# Tuning an antibody Fv against RelB

The target is the bacterial addiction module antitoxin RelB: MGMRYVISLHHIVTTRDIPKLDAFWRHTIRDGIREKLASKPELYGKPLRNTLKGCWGLRVGDYRVIYKIETSSVRIIAVIHRSRGYGEVASRV

The starting Fv, numbered sequentially along each chain: VH: QVQLVQSGAEVKKPGASVKVSCKASGYTFTDYDINWVRQAPGQGLEWMGEILPEFFPPYYDEKFQGRVTMTRDTSISTAYMELSRLRSDDTAVYYCARAKVTDGQYFDYWGQGTTVTVSS VL: DIQMTQSPSFLSASVGDRVTITCRASQSESEISAWYQQKPEKAPKRLIYKLTTLQSGVPSRFSGSGSGTEFTLTISSLQPEDFATYYCQQPLSKSLTFGQGTKLEIK

In silico complex, binder last:
């Protein structure tokens, strides 16, 4: 299965999550999405539970990338600092 | 033989807009960010913003928020910077520069510069 | 965001001199900086990146160092072709910032 996934971003990721990042983390997280989630999202991420069942999480340093895997795409739901809880993310699913 | 070739000099009146192009060759365009840096006559370098190769929106320095738009067309390996509501203090040489995505924001190749003159 | 303050703004020195240009960051960050050389009417040229890494093709008389909030560029034996303006850069803030520049003139 050598499929590459199309990446899409939830509008709150674009308007709120990414603008909060400094340049290093913008680039590091974008690279993680490109290298890991566009190719093998089930290999590099871990499935989430409870209110985020059906979502996955990728750790990138101090951040987590929350996403859903669809037939031919990966939809990025949130980019959050690891110190924050997942409470607000459920409203984006 | 990496090259960044910019569009030619522009003379504009206050209130107008300018759009500068930056055509890349000699490398895989989507492996590098394009950054825009300007230099007013006799002054230092001023970073304006960046456009990442994929997914993420451009990021602008707050001084240019609301006046600058950075875009790219990967089919022709070209990046664009548009600055609106021009003022005389926007007179500068505008450079595009690339940064390797994996190396951070260190600008290894620069365009030749585009002189924009804003005068009444 | 991090502000970079260079000193001196202007420097006059003789061929063979050892020259040091300093940048100070407004906040302590990872030891990441770059240095650029710009000659009149030309685009900047990268000399040093990642604090101490010399760009390929740059003479070994150029070196970078630093710790905490202070970063330096050193030219160990000044040559006539080193007449230029030098800029430091800090790549880790939300916005990227350059120092205001140091114009180096050869006596």
């Amino acid at each position: 299965m050598g499929m590459r996934y199309v990446i899409s971003l939830h509008h709150i990721v674009t308007t709120r999550d990414i603008p909060k990042l400094d340049a290093f983390w913008r680039h590091t997280i974008r690279d993680g999405i490109r290298e890991k989630l566009a190719s093998k999202p089930e290999l590099y991420g871990k499935p989430l539970r409870n209110t985020l069942k059906g979502c996955w999480g990728l750790r990138v340093g101090d951040y987590r990338v929350i996403y859903k895997i669809e037939t031919s795409s990966v939809r990025i739901i949130a980019v959050i600092h690891r110190s924050r809880g997942y409470g607000e993310v459920a409203s984006r699913v | 033989q990496v090259q960044l070739v910019q569009s030619g000099a522009e003379v504009k009146k206050p209130g107008a807009s300018v759009k500068v192009s930056c055509k890349a060759s000699g490398y895989t365009f989507t492996d590098y960010d394009i950054n825009w840096v300007r230099q007013a006559p006799g002054q230092g370098l001023e970073w304006m913003g960046e456009i990442l190769p994929e997914f993420f929106p451009p990021y602008y320095d707050e001084k240019f928020q609301g006046r600058v738009t950075m875009t790219r067309d990967t089919s022709i390996s070209t990046a664009y910077m548009e600055l609106s509501r021009l003022r005389s203090d926007d007179t500068a040489v505008y450079y595009c520069a690339r940064a390797k995505v994996t190396d951070g924001q260190y600008f290894d190749y620069w365009g030749q510069g585009t002189t924009v003159t804003v005068s009444s | 965001d991090i502000q970079m303050t260079q000193s001196p703004s202007f420097l006059s020195a003789s061929v063979g001199d050892r020259v040091t240009i300093t940048c100070r960051a407004s906040q302590s960050e990872s030891e990441i900086s770059a240095w650029y050389q710009q000659k009149p009417e030309k685009a900047p040229k990268r000399l040093i990146y990642k604090l101490t890494t010399l760009q390929s093709g740059v003479p070994s008389r150029f070196s970078g160092s630093g710790s905490g909030t202070e970063f330096t560029l050193t030219i160990s034996s000044l040559q006539p072709e080193d007449f230029a303006t030098y800029y430091c850069q800090q790549p880790l803030s939300k916005s990227l910032t350059f120092g205001q520049g140091t114009k180096l003139e050869i006596k």

All structures and binding changes here are computational predictions, not experimental observations.

## The VH loops facing RelB Arg30 and Arg34

The first mutant combines VH Asp33 to His, VH Leu52 to Lys and VL Ser93 to Val. Both original VH residues contact target His27 and Arg30, while the serine makes a backbone hydrogen bond with target Ala23. It ranks far lower than the starting design, which remains the incumbent. No reliable pose emerges, but removing an acid and adding a lysine beside Arg30 plausibly causes repulsion.

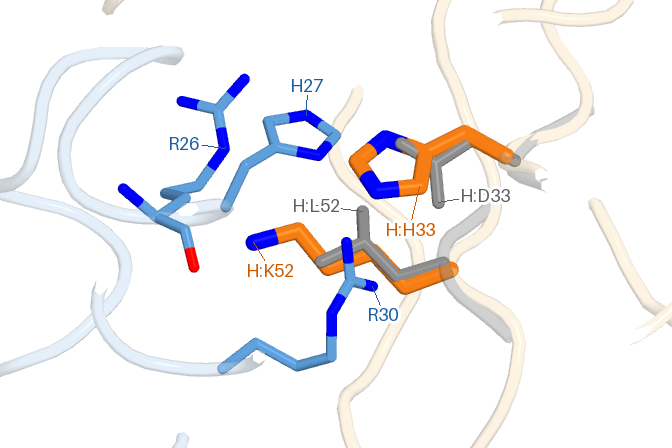
VH Leu52 to Lys and Asp33 to His overlaid on the earlier pose, with old side chains gray, new ones orange, and target Arg26, His27 and Arg30 blue. These views use one predicted model apiece and draw its polar contacts as dashes; the text follows the consensus of the predictions, so the two can differ.

VH Phe55 to Glu and Pro57 to Thr alter a ring lying against target Ile7, Leu9 and Ile33, and a proline touching Thr14 and Ile18. The pair underperforms badly in silico and cannot be placed with confidence. Polar side chains probably suit this greasy patch poorly.

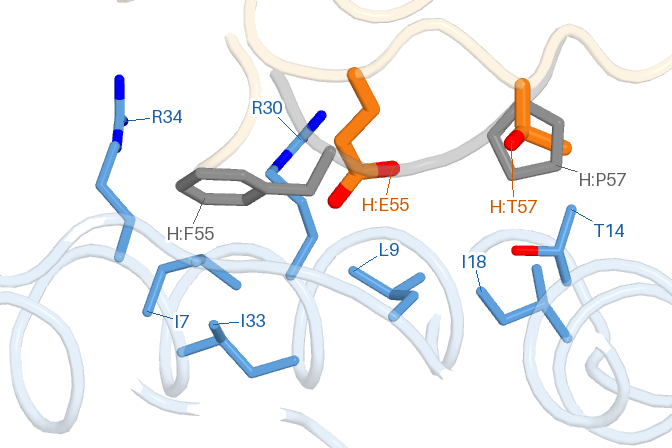
VH Phe55 to Glu and Pro57 to Thr, overlaid near target Ile7, Leu9 and Ile18.

Next, VH Asp31 to Ser and Asp33 to Asn replace acids that pair with target Arg34 and Arg30, respectively. This mutant ranks higher and becomes the incumbent. VH Ser31 makes no lasting contact, Asn33 retains a hydrogen bond to target His27, and VH Tyr59, Val101 and Thr102 gain packing. Those salt bridges appear dispensable.

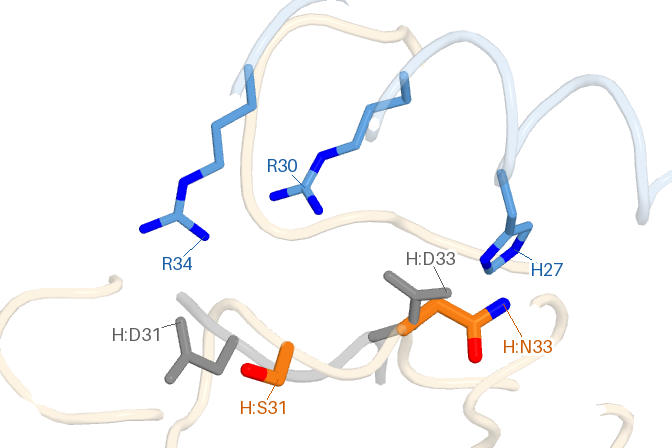
VH Asp31 to Ser and Asp33 to Asn, with target His27, Arg30 and Arg34.

## The VL loops around RelB Asp22 and Phe24

VH Thr102 to Gln comes with VL Lys94 to Phe. The threonine touches target His27 and Thr28; the lysine rests on Lys20 and has a backbone hydrogen bond to Arg26. Together the mutations are predicted to destabilize the complex greatly. The glutamine bonds to target Asp31, and the phenylalanine meets Leu21 and Asp22. Losing the Arg26 bond may contribute.

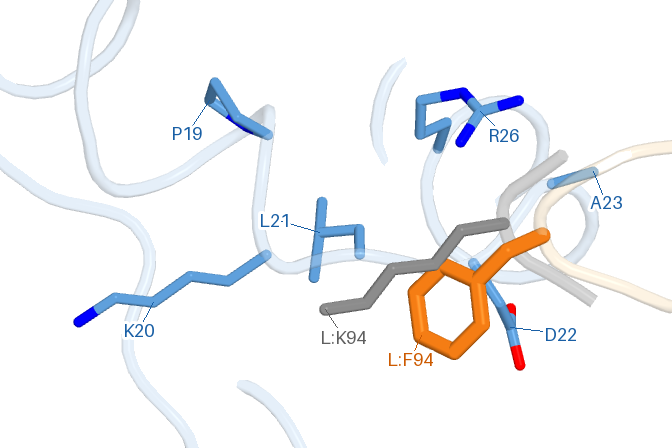
VL Lys94 to Phe, with target Lys20, Leu21, Asp22 and Arg26.

VL Glu29 to Arg and Ile32 to Tyr change residues with no consistent target contact. The mutant outperforms the incumbent in silico, and both mutations carry forward. In a shifted pose, both side chains meet target Phe24, and the arginine forms a salt bridge with Asp22. Complementary charge and aromatic packing are likely explanations, alongside a new bridge from VH Glu50 to target Arg30.

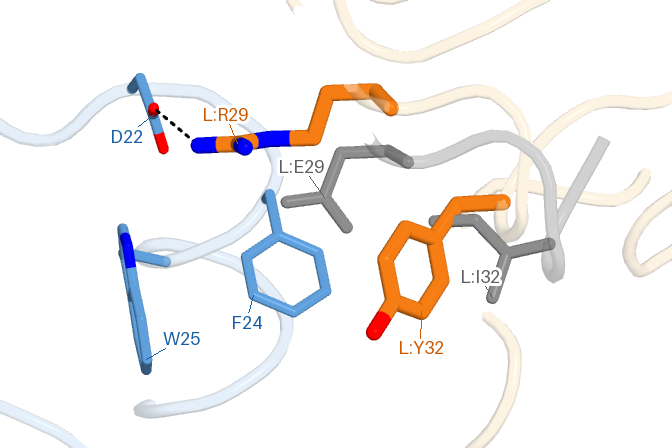
VL Glu29 to Arg and Ile32 to Tyr, overlaid in the new pose near target Asp22 and Phe24.

Those same contacts are at stake in VL Arg29 to Tyr with Tyr32 to Trp. This pair ranks worse. The pose shifts again, with VL Tyr29 disengaged and Trp32 only grazing target Phe24, suggesting that aromatic bulk cannot replace the charge pair.

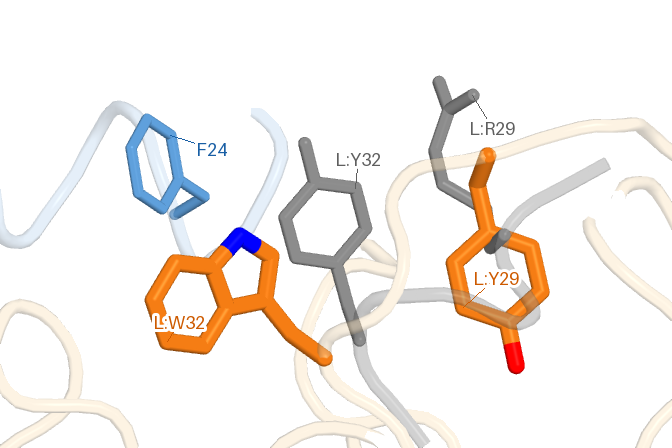
VL Arg29 to Tyr and Tyr32 to Trp, overlaid in the new pose near target Phe24.

VL Arg29 to Val and Ser93 to Tyr change the partners of target Asp22 and Ala23. The result ranks lower. The tyrosine preserves the backbone bond to Ala23 and touches Asp22, but the valine makes no steady contact, again pointing to the missing arginine.

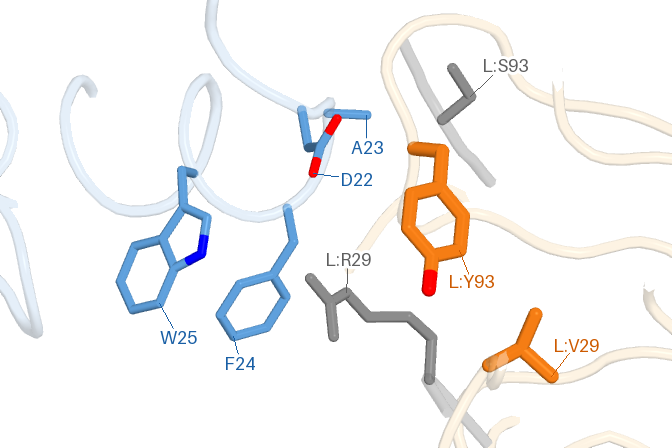
VL Arg29 to Val and Ser93 to Tyr, with target Asp22, Ala23 and Phe24.

## The CDR-H2 tip and the CDR3 loops

VH Phe55 now lies against target Arg4, Val6 and Ile7, and VH Val101 against Arg34. Mutating VH Phe55 to Pro and Val101 to Asp leaves the ranking essentially unchanged, so neither is kept. The proline touches target Ile7 and Leu9, and the aspartate pairs with Arg34. Any gain may be offset because VH Asp103 approaches the like-charged target Asp31.

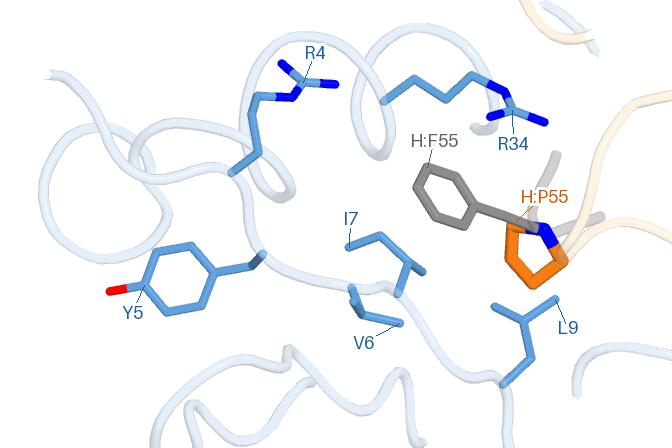
VH Phe55 to Pro, with target Arg4, Val6, Ile7 and Leu9.

Another mutant combines VH Phe56 to Asp with VL Arg29 to Ile and Leu96 to Pro. The phenylalanine sits among target Leu9, Ile18, Arg30 and Ile33, the arginine pairs with Asp22, and the leucine touches His27. It ranks far worse. Without a trustworthy pose, charge in a hydrophobic site is only one suspect.

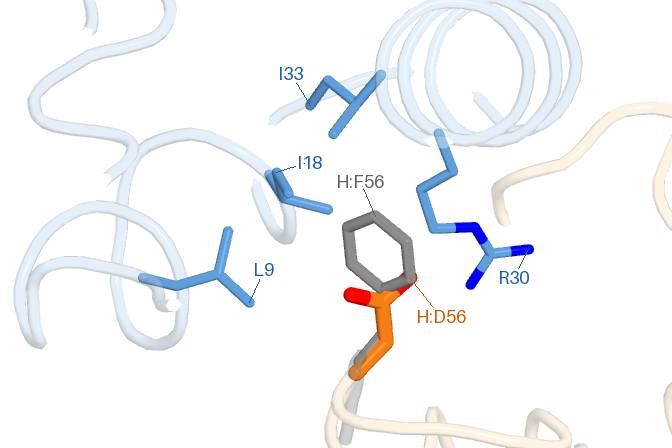
VH Phe56 to Asp, overlaid near target Leu9, Ile18, Arg30 and Ile33.

VH Phe55 to Pro returns alongside VH Gln105 to Phe and VL Ser93 to Gly. The glutamine only brushes target His27, while the serine bonds to Ala23. This combination is predicted to stabilize the complex and becomes the incumbent. VH Phe105 packs against target Phe24 and His27, the glycine keeps the backbone bond, and the proline touches Ile7. VH Pro53 and Glu54 gain backbone hydrogen bonds to target Arg34. Aromatic packing and a reshaped loop could both help, though neither is isolated.

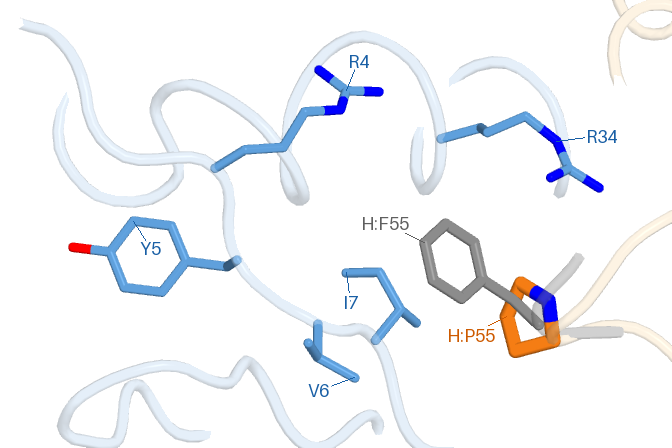
VH Phe55 to Pro, with target Arg4, Ile7 and Arg34.

VH Pro55 to Leu, VL Arg29 to Lys and VL Leu96 to Gly affect contacts with target Ile7, with Asp22 and Phe24, and faintly with Ala23 and His27, respectively. The mutant ranks much lower. The new leucine adds packing, but the Arg34 backbone bonds disappear; the lysine keeps Asp22 but loses Phe24; the glycine is disengaged. Loop shape and arginine's flat packing surface may both matter.

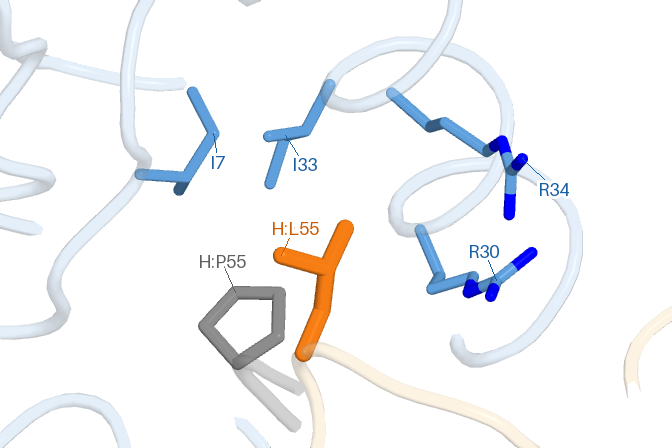
VH Pro55 to Leu, with target Ile7, Arg30 and Arg34.

VH Asp103 to Ser changes a residue with a backbone hydrogen bond to target Asp31, while VL Leu96 to Ala trims that lightly engaged leucine. In silico, the pair underperforms. Neither replacement holds a contact, and VH Phe105 leaves target Phe24, so the original residues may help position CDR-H3.

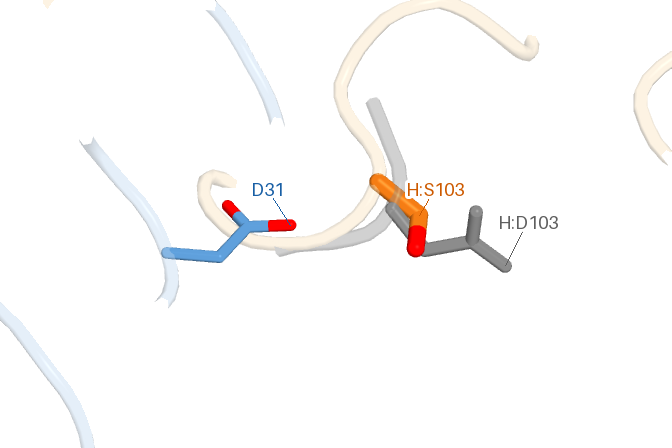
VH Asp103 to Ser beside target Asp31.

## CDR-H2 and the VL loops along the RelB helices

VH Glu50 to Ser and VL Arg29 to Gln neutralize charged contacts. The glutamate bridges target Arg26 and Arg30 and hydrogen-bonds to His27, and the arginine pairs with Asp22. Strong destabilization of the complex is predicted. The serine loses touch with RelB and the glutamine merely skims Phe24, making the lost salt bridges the probable cause.

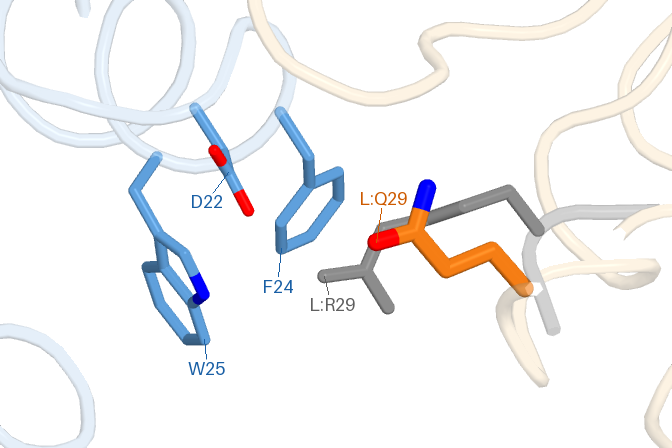
VL Arg29 to Gln, with target Asp22, Phe24 and Trp25.

VH Pro55 to Ala and VL Pro91 to Leu replace prolines touching target Ile7 and Phe24. This mutant ranks lower. Both contacts survive, and the leucine adds Ala23, but CDR-H2 loses its backbone bonds to Arg34. As with leucine at VH 55, the loop may miss proline's constraint.

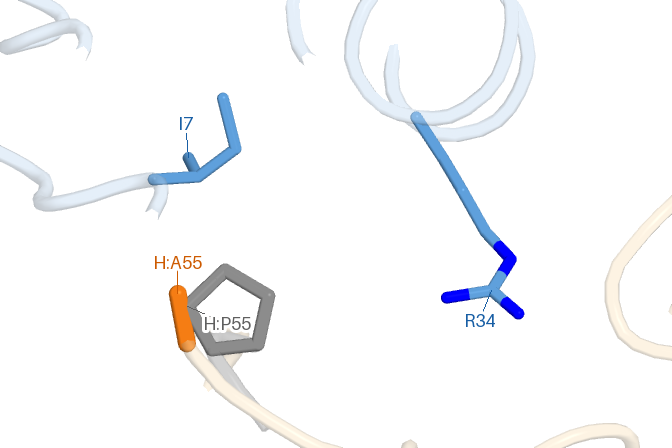
VH Pro55 to Ala, with target Ile7 and Arg34.

VH Phe56 to Asp is now paired with VL Lys94 to Gln. The ring contacts target Leu9, Arg30, Ile33 and Arg34; the lysine contacts Lys20 and Arg26. The pair ranks far below the incumbent. The aspartate forms salt bridges with Arg30 and Arg34, while the glutamine keeps the Arg26 bond and adds one to the Pro19 backbone. These apparently cannot repay the lost hydrophobic packing and the broken bridge between VH Glu50 and target Arg30.

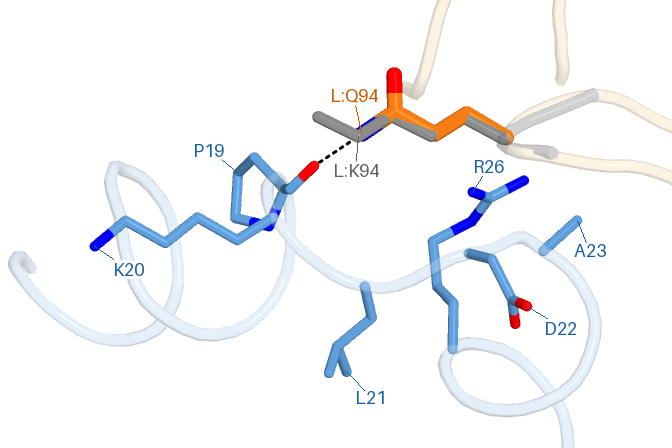
VL Lys94 to Gln, with target Pro19, Lys20 and Arg26.

VH Leu52 to Phe and Tyr59 to Ile change a leucine resting on target Arg30 and a tyrosine against Pro19 and Arg26. The ranking is about level, and the incumbent stays. The phenylalanine additionally reaches Arg26 and His27, and the isoleucine keeps the tyrosine's partners. Lost backbone bonds to target Arg34 and Asp31 perhaps cancel the extra packing.

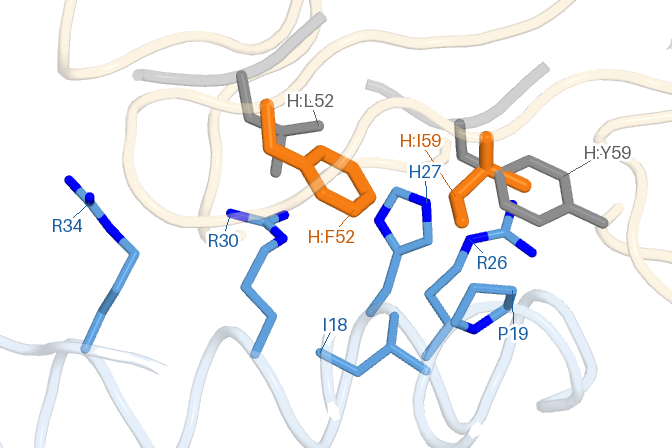
VH Leu52 to Phe and Tyr59 to Ile, with target Pro19, Arg26, His27 and Arg30.

## The whole interface

The best design ranks far higher than the start and carries VH Ser31, Asn33, Pro55 and Phe105 with VL Arg29, Tyr32 and Gly93.

Its sequence: VH: QVQLVQSGAEVKKPGASVKVSCKASGYTFTSYNINWVRQAPGQGLEWMGEILPEPFPPYYDEKFQGRVTMTRDTSISTAYMELSRLRSDDTAVYYCARAKVTDGFYFDYWGQGTTVTVSS VL: DIQMTQSPSFLSASVGDRVTITCRASQSRSEYSAWYQQKPEKAPKRLIYKLTTLQSGVPSRFSGSGSGTEFTLTISSLQPEDFATYYCQQPLGKSLTFGQGTKLEIK

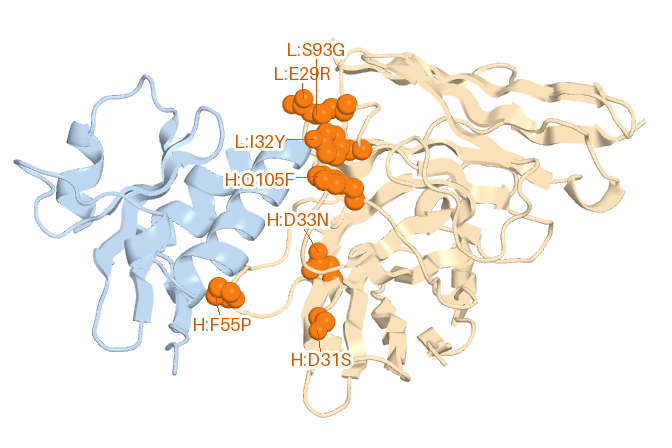
The final complex, with RelB pale blue, the Fv pale orange and side chains differing from the start as orange spheres.

The predictions favor complementary charges at specific sites: an acid at VH 50 for target Arg26 and Arg30, and arginine at VL 29 for Asp22 and Phe24. They also favor aromatic packing, with VH Phe56 against target Leu9 and Ile33, and VH Phe105 and VL Tyr32 around target Phe24. Proline at VH 55 appears to support backbone bonding to Arg34, while VL Gly93 and Lys94 supply backbone bonds to target Ala23 and Arg26.

Since mutations came in groups, these individual preferences are inferences. They argue against acids at VH 55 or 56, phenylalanine at VL 94, shrinking VL Leu96, and trading hydrophobic packing for extra salt bridges.